User: A glutamine on one helix of the target sits among mostly hydrophobic neighbours and takes hydrogen bonds from a nanobody. The target is a sulfate transporter/antisigma-factor antagonist STAS protein from Magnetobacterium, possibly just one domain of it.

Target sequence: MLVNMERNKTMHRLTVDGEMTIVNAVELKKVFVDSLEGCSEVEVDLSRVSEFDSAGFQLLLALKLATQKQNKGFRVTAHSPSTTQALKLYNMKGEF

Starting nanobody: EVQLVESGGGLVQAGGSLRLSCVASGITIDDKMMAWYRQPPGNERDWVATILDDLTAYADSVKGRFTVSRDNAKNTLYLQMNSLEPEDTATYYCWDLDTHIWGQGTLVTVSS

Predicted starting complex, target first:
């Protein structure tokens, strides 16, 4: 299970390929925190997320809130079936 | 041992208000990401509100009616619920991102 970060000028792109769950939460948090250094924008590609639970949701929300605090851009570029279903359940589909 | 204990639930008429508390022990909640969730009878647990430092976020269904806050001196997370509706009936839980601990929940029943 991999989180890949690509740096393109002042934008950092995160691609999550695997589970955004309690099992991976520590690793995800570390990469999300690291992604905030040296950028003005963070983009997240969730299209390959296979499982997404409450921990995954809160980590994604934490990243969005952190970019707001630092006056950085934030966008989710793509979703998977699991992230779409979870965000619909939380009535947050439009926020990501 | 880390423990979260919710309280403040009860029976309230529609249009009323309640304040829920979540007292933490075993951790300091300062600057932590904390959240409120709720589980309506017979349904899955839904997200309600999140606080991180001075930033807050709310589910659309509660925006403008609910306010999350914390009191670091009391190590307590709060949820102020105003203009309550029968749809707000649920067991309310607090949750901590770092420990992934849930509280035991406090029941809120809103009657029409």
């Amino acid at each position: 299970m991999l989180v890949n970060m690509e740096r393109n000028k002042t934008m950092h792109r995160l691609t999550v390929d695997g589970e955004m769950t309690i099992v991976n939460a520590v690793e995800l948090k570390k990469v999300f925190v690291d992604s905030l250094e040296g950028c003005s924008e963070v983009e997240v590609d969730l299209s390959r997320v296979s499982e997404f639970d409450s921990a995954g949701f809160q980590l994604l929300l934490a990243l969005k809130l952190a970019t707001q605090k630092q006056n950085k851009g934030f966008r989710v570029t793509a979703h998977s079936p699991s992230t779409t279903q979870a965000l619909k359940l939380y009535n947050m589909k439009g926020e990501f | 041992e880390v423990q979260l204990v919710e309280s403040g639930g009860g029976l309230v008429q529609a249009g009323g208000s309640l304040r829920l508390s979540c007292v933490a022990s075993g951790i300091t909640i300062d600057d932590k990401m904390m959240a409120w969730y709720r589980q309506p009878p017979g349904n899955e647990r839904d997200w309600v509100a999140t606080i991180l430092d001075d930033l807050t976020a709310y589910a659309d269904s509660v925006k403008g009616r609910f306010t999350v806050s914390r009191d670091n001196a009391k190590n307590t997370l709060y949820l102020q619920m105003n203009s309550l509706e029968p749809e707000d009936t649920a067991t309310y839980y607090c949750w901590d991102l770092d420990t992934h601990i849930w509280g035991q929940g406090t029941l809120v029943t809103v009657s029409s």

How do they fit together?

Advisor: All structures and binding effects here are computed, not measured. Numbering runs sequentially along each chain, not by an antibody scheme. The glutamine is the target's Gln58, which hydrogen-bonds to the binder's Tyr37 and Thr50. The binder's Met33 and Trp47 cover the nearby Leu61, while its Asp53 and Asp98 form salt bridges with the target's Lys69 and Lys29.

User: How would T50M with A57V change the interaction?

Advisor: It is predicted to weaken it greatly, leaving no reliable binding arrangement. Both CDR2 residues originally rest on the target's Leu61. Methionine cannot replace threonine's hydroxyl in the bond to Gln58, and valine adds bulk, so either could be responsible.

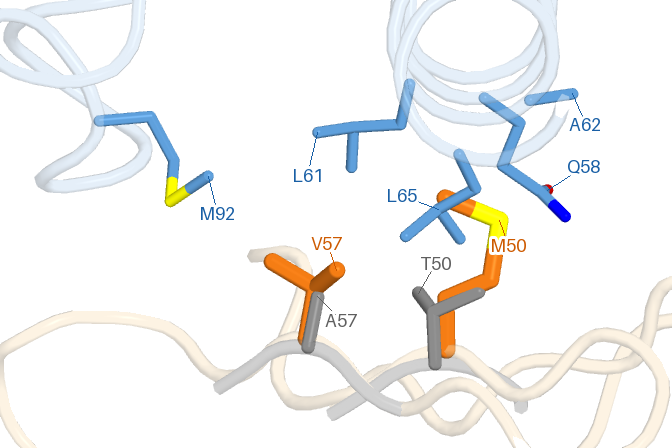
T50M and A57V near the target's Gln58, Leu61 and Leu65, with old side chains gray, new ones orange and target residues blue. In every panel, a dashed line is a polar contact in that particular model; the text goes by what most predictions agree on, which may be fewer bonds.

User: Does T28D strengthen binding?

Advisor: No, predicted binding stays about the same. Neither threonine nor aspartate at this CDR1 position makes a lasting contact with the target, although the binder's Thr50 picks up some packing against Gln58. The starting design stays.

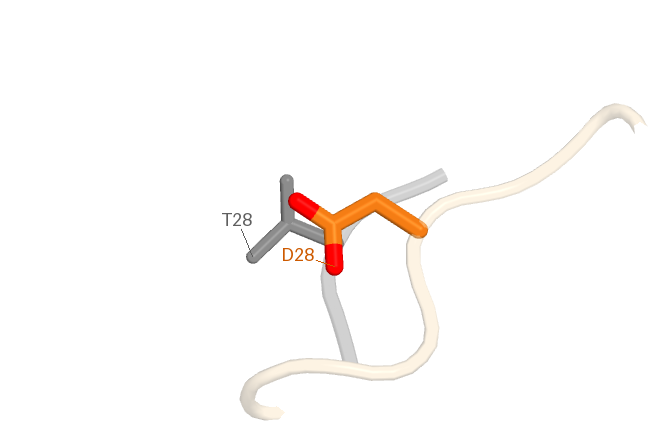
T28D, with no target residue close enough to draw.

User: With K32A and L97F, would the binder hold on more firmly?

Advisor: Yes, more firmly in the prediction, and this becomes the best design so far. In CDR3, Leu97 touches only the target's Leu59, whereas the broader phenylalanine also reaches Lys29 and Gln58. Elsewhere, the binder's Tyr37 loses contact with the target's Tyr90. Position 32 in CDR1 stays off the interface, so the ring is the likelier cause, though the two replacements are not separated.

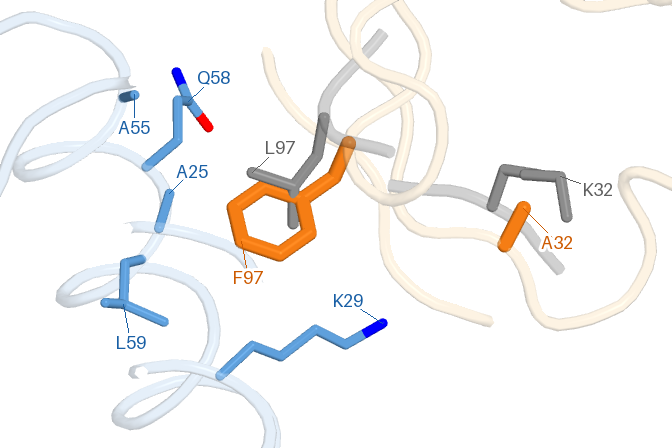
L97F and K32A, with the target's Lys29, Gln58 and Leu59.

User: What would L55E with H100D do to that design?

Advisor: Binding is expected to be much weaker, with no dependable pose. Leu55 in CDR2 lies against the target's Leu65 and Lys69, and His100 in CDR3 against Ile22. Adding two negative charges beside hydrophobic surfaces may cost too much, but their shares are unclear.

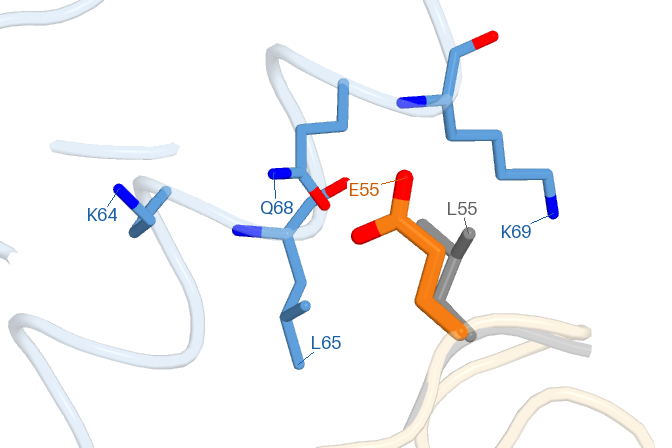
L55E beside the target's Leu65, Gln68 and Lys69, with the variant laid onto the earlier design's pose.

User: Does D53W with L55E strengthen binding?

Advisor: No, modelled binding gets weaker, so the pair is not kept. Tryptophan trades the binder's salt bridge to Lys69 for packing against Ala66 and Lys69. Glu55 touches the same Leu65 and Lys69 as leucine does, apparently gaining no polar bond in this setting to offset its charge.

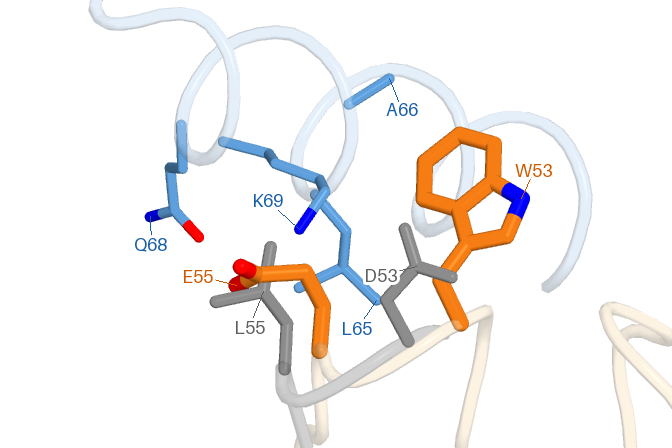
L55E and D53W beside the target's Leu65, Ala66, Gln68 and Lys69.

User: Would A57L with F97W give a firmer hold?

Advisor: No, a far looser one is predicted, and the complex has no trustworthy arrangement. Both replacements enlarge residues already in contact: Ala57 with the target's Leu61, and Phe97 with Lys29, Gln58 and Leu59. Crowding at either site is plausible.

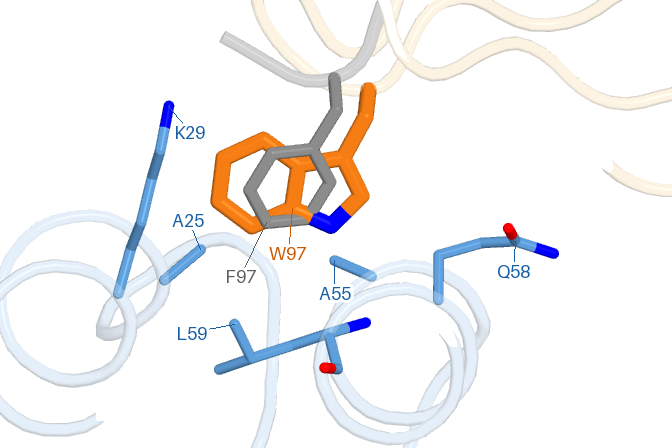
F97W near the target's Ala25, Lys29, Gln58 and Leu59.

User: How would H100D alone change the interaction?

Advisor: It would weaken it, by the prediction. Aspartate still touches the target's Ile22, but a carboxylate is probably a poorer partner for that hydrocarbon side chain than histidine's ring. His100 stays.

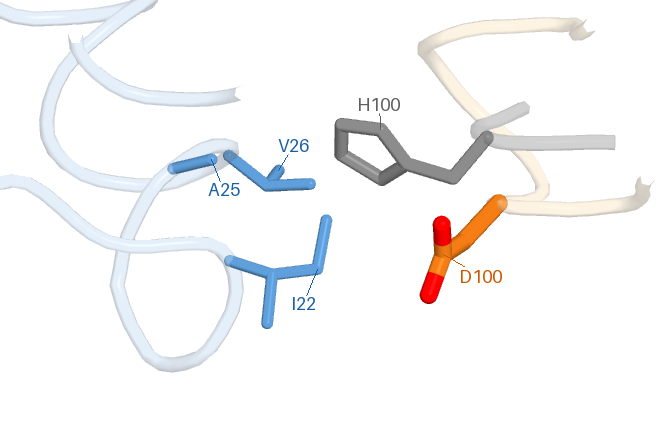
H100D beside the target's Ile22, Ala25 and Val26.

User: Does L52P strengthen binding?

Advisor: No, computed binding gets much weaker, and no convincing pose remains. Leu52 rests on the target's Leu65. Proline has less reach and restricts the backbone, so it may both remove that contact and distort CDR2.

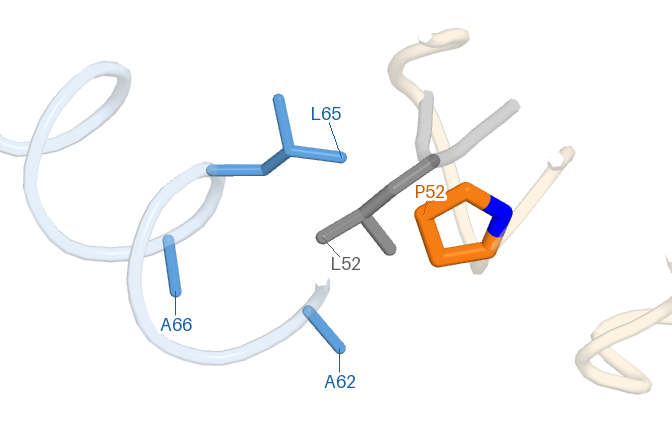
L52P near the target's Ala62, Leu65 and Ala66.

User: Would the binder grip more firmly with D53L and F97W?

Advisor: No, less firmly, as modelled. Leu53 gives up the salt bridge with the target's Lys69 and finds no stable contact in exchange. Trp97 keeps Gln58 and Leu59 and reaches Ala25 and Ala55, but leaves Lys29. Either change could account for the loss.

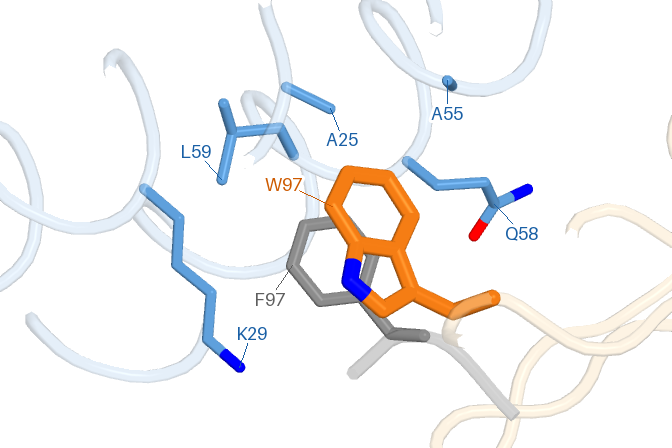
F97W among the target's Ala25, Lys29, Ala55, Gln58 and Leu59.

User: What would D53W do by itself?

Advisor: It likely wouldn't change predicted binding, and Asp53 stays. The ring's packing on the target's Ala66 and Lys69 seems to compensate for the lost salt bridge. That points to Glu55 as the liability in the earlier D53W and L55E variant.

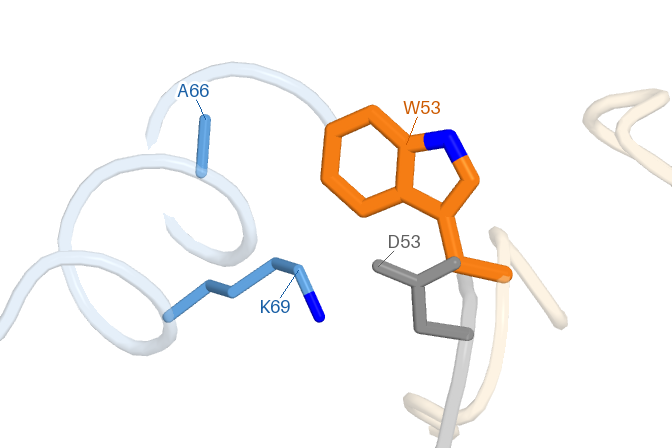
D53W beside the target's Ala66 and Lys69.

User: Does Y58A with F97N improve binding?

Advisor: No, it is expected to get weaker. The binder's position 58, in CDR2, only grazes the target's Met92 with either side chain. The small, polar Asn97 merely brushes the target's Gln58 and loses Lys29 and Leu59. That lost packing is the more likely cause, though Y58A may contribute.

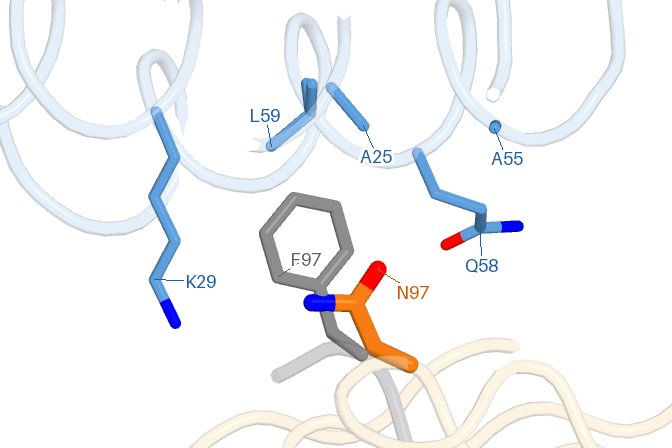
F97N near the target's Lys29, Gln58 and Leu59.

User: Would A57I make the hold firmer?

Advisor: No, the predicted hold is less firm. Isoleucine keeps alanine's contact with the target's Leu61 and adds Lys64, Leu65 and Met92, so the contacts alone don't explain the loss. The valine and leucine variants also fare badly, albeit with second replacements, which suggests little room here.

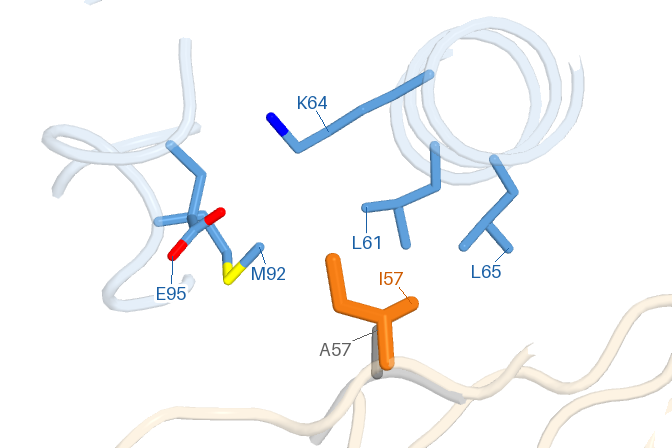
A57I among the target's Leu61, Lys64, Leu65 and Met92.

User: How would L55R affect the interaction?

Advisor: It is predicted to weaken it sharply, with no settled pose. Leucine lies against the target's Leu65 and Lys69, and arginine would bring a positive charge close to that lysine and to Lys64. Repulsion is a reasonable guess.

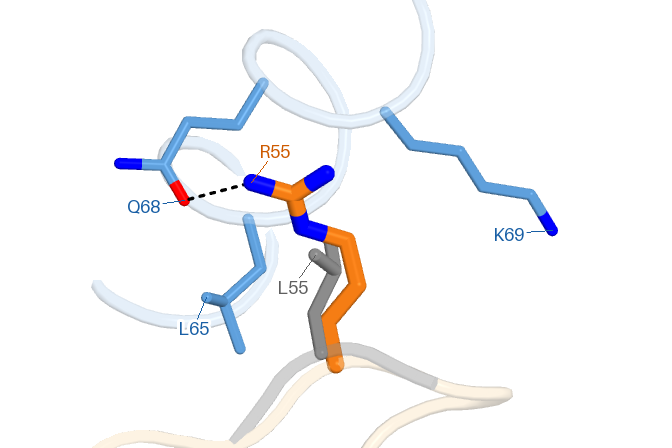
L55R near the target's Leu65, Gln68 and Lys69.

User: Does L52W strengthen binding?

Advisor: Yes, it strengthens predicted binding and joins K32A and L97F in the best design so far. Where leucine touches the target's Leu65, tryptophan spans Lys29, Ala62 and Ala66. The small alanines probably leave room for a broad ring, and this packing seems to outweigh losing the salt bridge between the binder's Asp98 and Lys29.

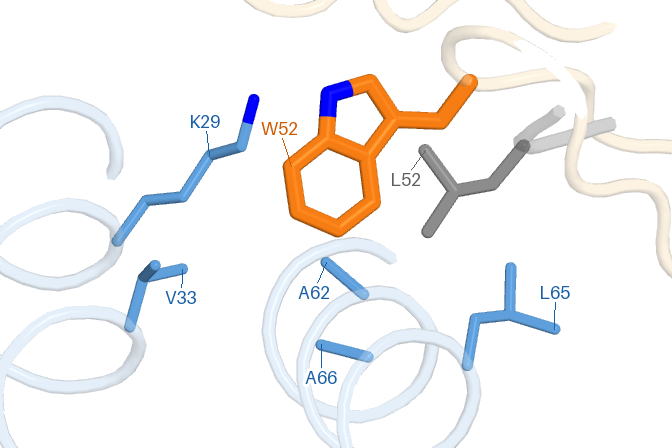
L52W among the target's Lys29, Val33, Ala62, Leu65 and Ala66.

User: With Trp52 in place, would D53W and L55E make the binder hold more firmly?

Advisor: Yes, far more firmly in the prediction, and both are carried forward. Trp53 again swaps the salt bridge for packing on the target's Ala66 and Lys69. Glu55 keeps Leu65 and Lys69, and now also touches and hydrogen-bonds to Gln68.

The binder's other residues shift too. Trp52 moves from Ala66 to Leu65, Met33 gains Leu61, and Asp98 recovers its salt bridge with Lys29, while Ala57 loses Leu65 and Trp95 loses Ala55. This same pair is unfavorable alongside Leu52, so its benefit depends on Trp52, perhaps because that ring repositions CDR2.

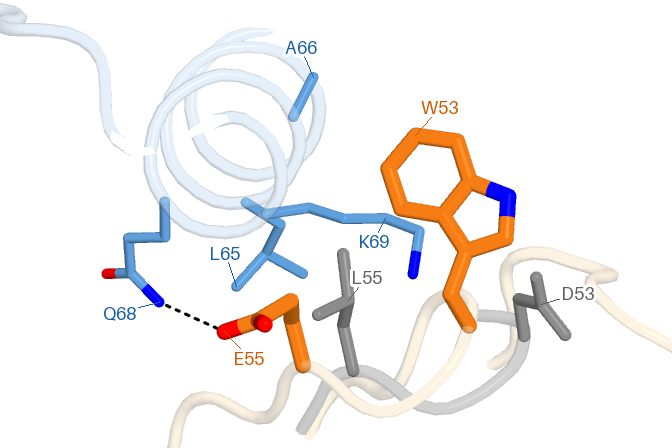
L55E and D53W with the target's Leu65, Ala66, Gln68 and Lys69.

User: How would F97D change the interaction?

Advisor: It is expected to weaken it severely, leaving no credible pose. Phe97 by now covers the target's Ala25, Val26, Lys29, Gln58 and Leu59. Aspartate removes the ring and puts a charge against a largely hydrophobic patch, which the nearby lysine apparently cannot offset.

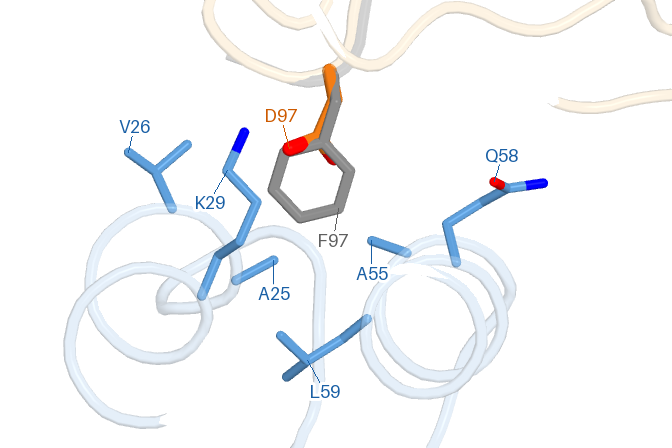
F97D near the target's Ala25, Val26, Lys29, Gln58 and Leu59, with the variant laid onto the earlier design's pose.

User: Which design is best overall?

Advisor: The one carrying K32A, L52W, D53W, L55E and L97F. Its modelled interface is confident, and it is predicted to bind far better than the start.

Final sequence: EVQLVESGGGLVQAGGSLRLSCVASGITIDDAMMAWYRQPPGNERDWVATIWWDETAYADSVKGRFTVSRDNAKNTLYLQMNSLEPEDTATYYCWDFDTHIWGQGTLVTVSS

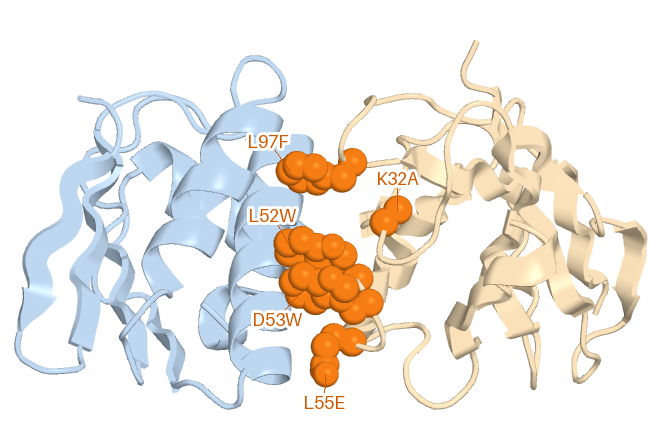
The whole final complex, with the target pale blue, the binder pale orange and side chains that differ from the start as orange spheres.

User: What does this target want from a binder?

Advisor: The predictions favor keeping the binder's Tyr37 and Thr50 hydrogen-bonded to the target's Gln58, with Met33, Trp47 and Trp95 packed on and around it. They favor aromatic rings on the hydrophobic patches: Phe97 over Ala25, Val26 and Leu59, and Trp52 over Val33, Ala62 and Leu65. Given Trp52, they favor Trp53 against Ala66 and Lys69, together with Glu55 bonding to Gln68. At the rim, the binder's Asp54 and Asp98 pair with Lys69 and Lys29.

On the binder, they argue against extra bulk at 57, proline at 52, arginine at 55, aspartate at 100, and small polar or charged side chains at 97. Tryptophan at 97 appears only in weaker paired variants. CDR2 replacements are best judged together, since one neighbour can reverse their predicted effect.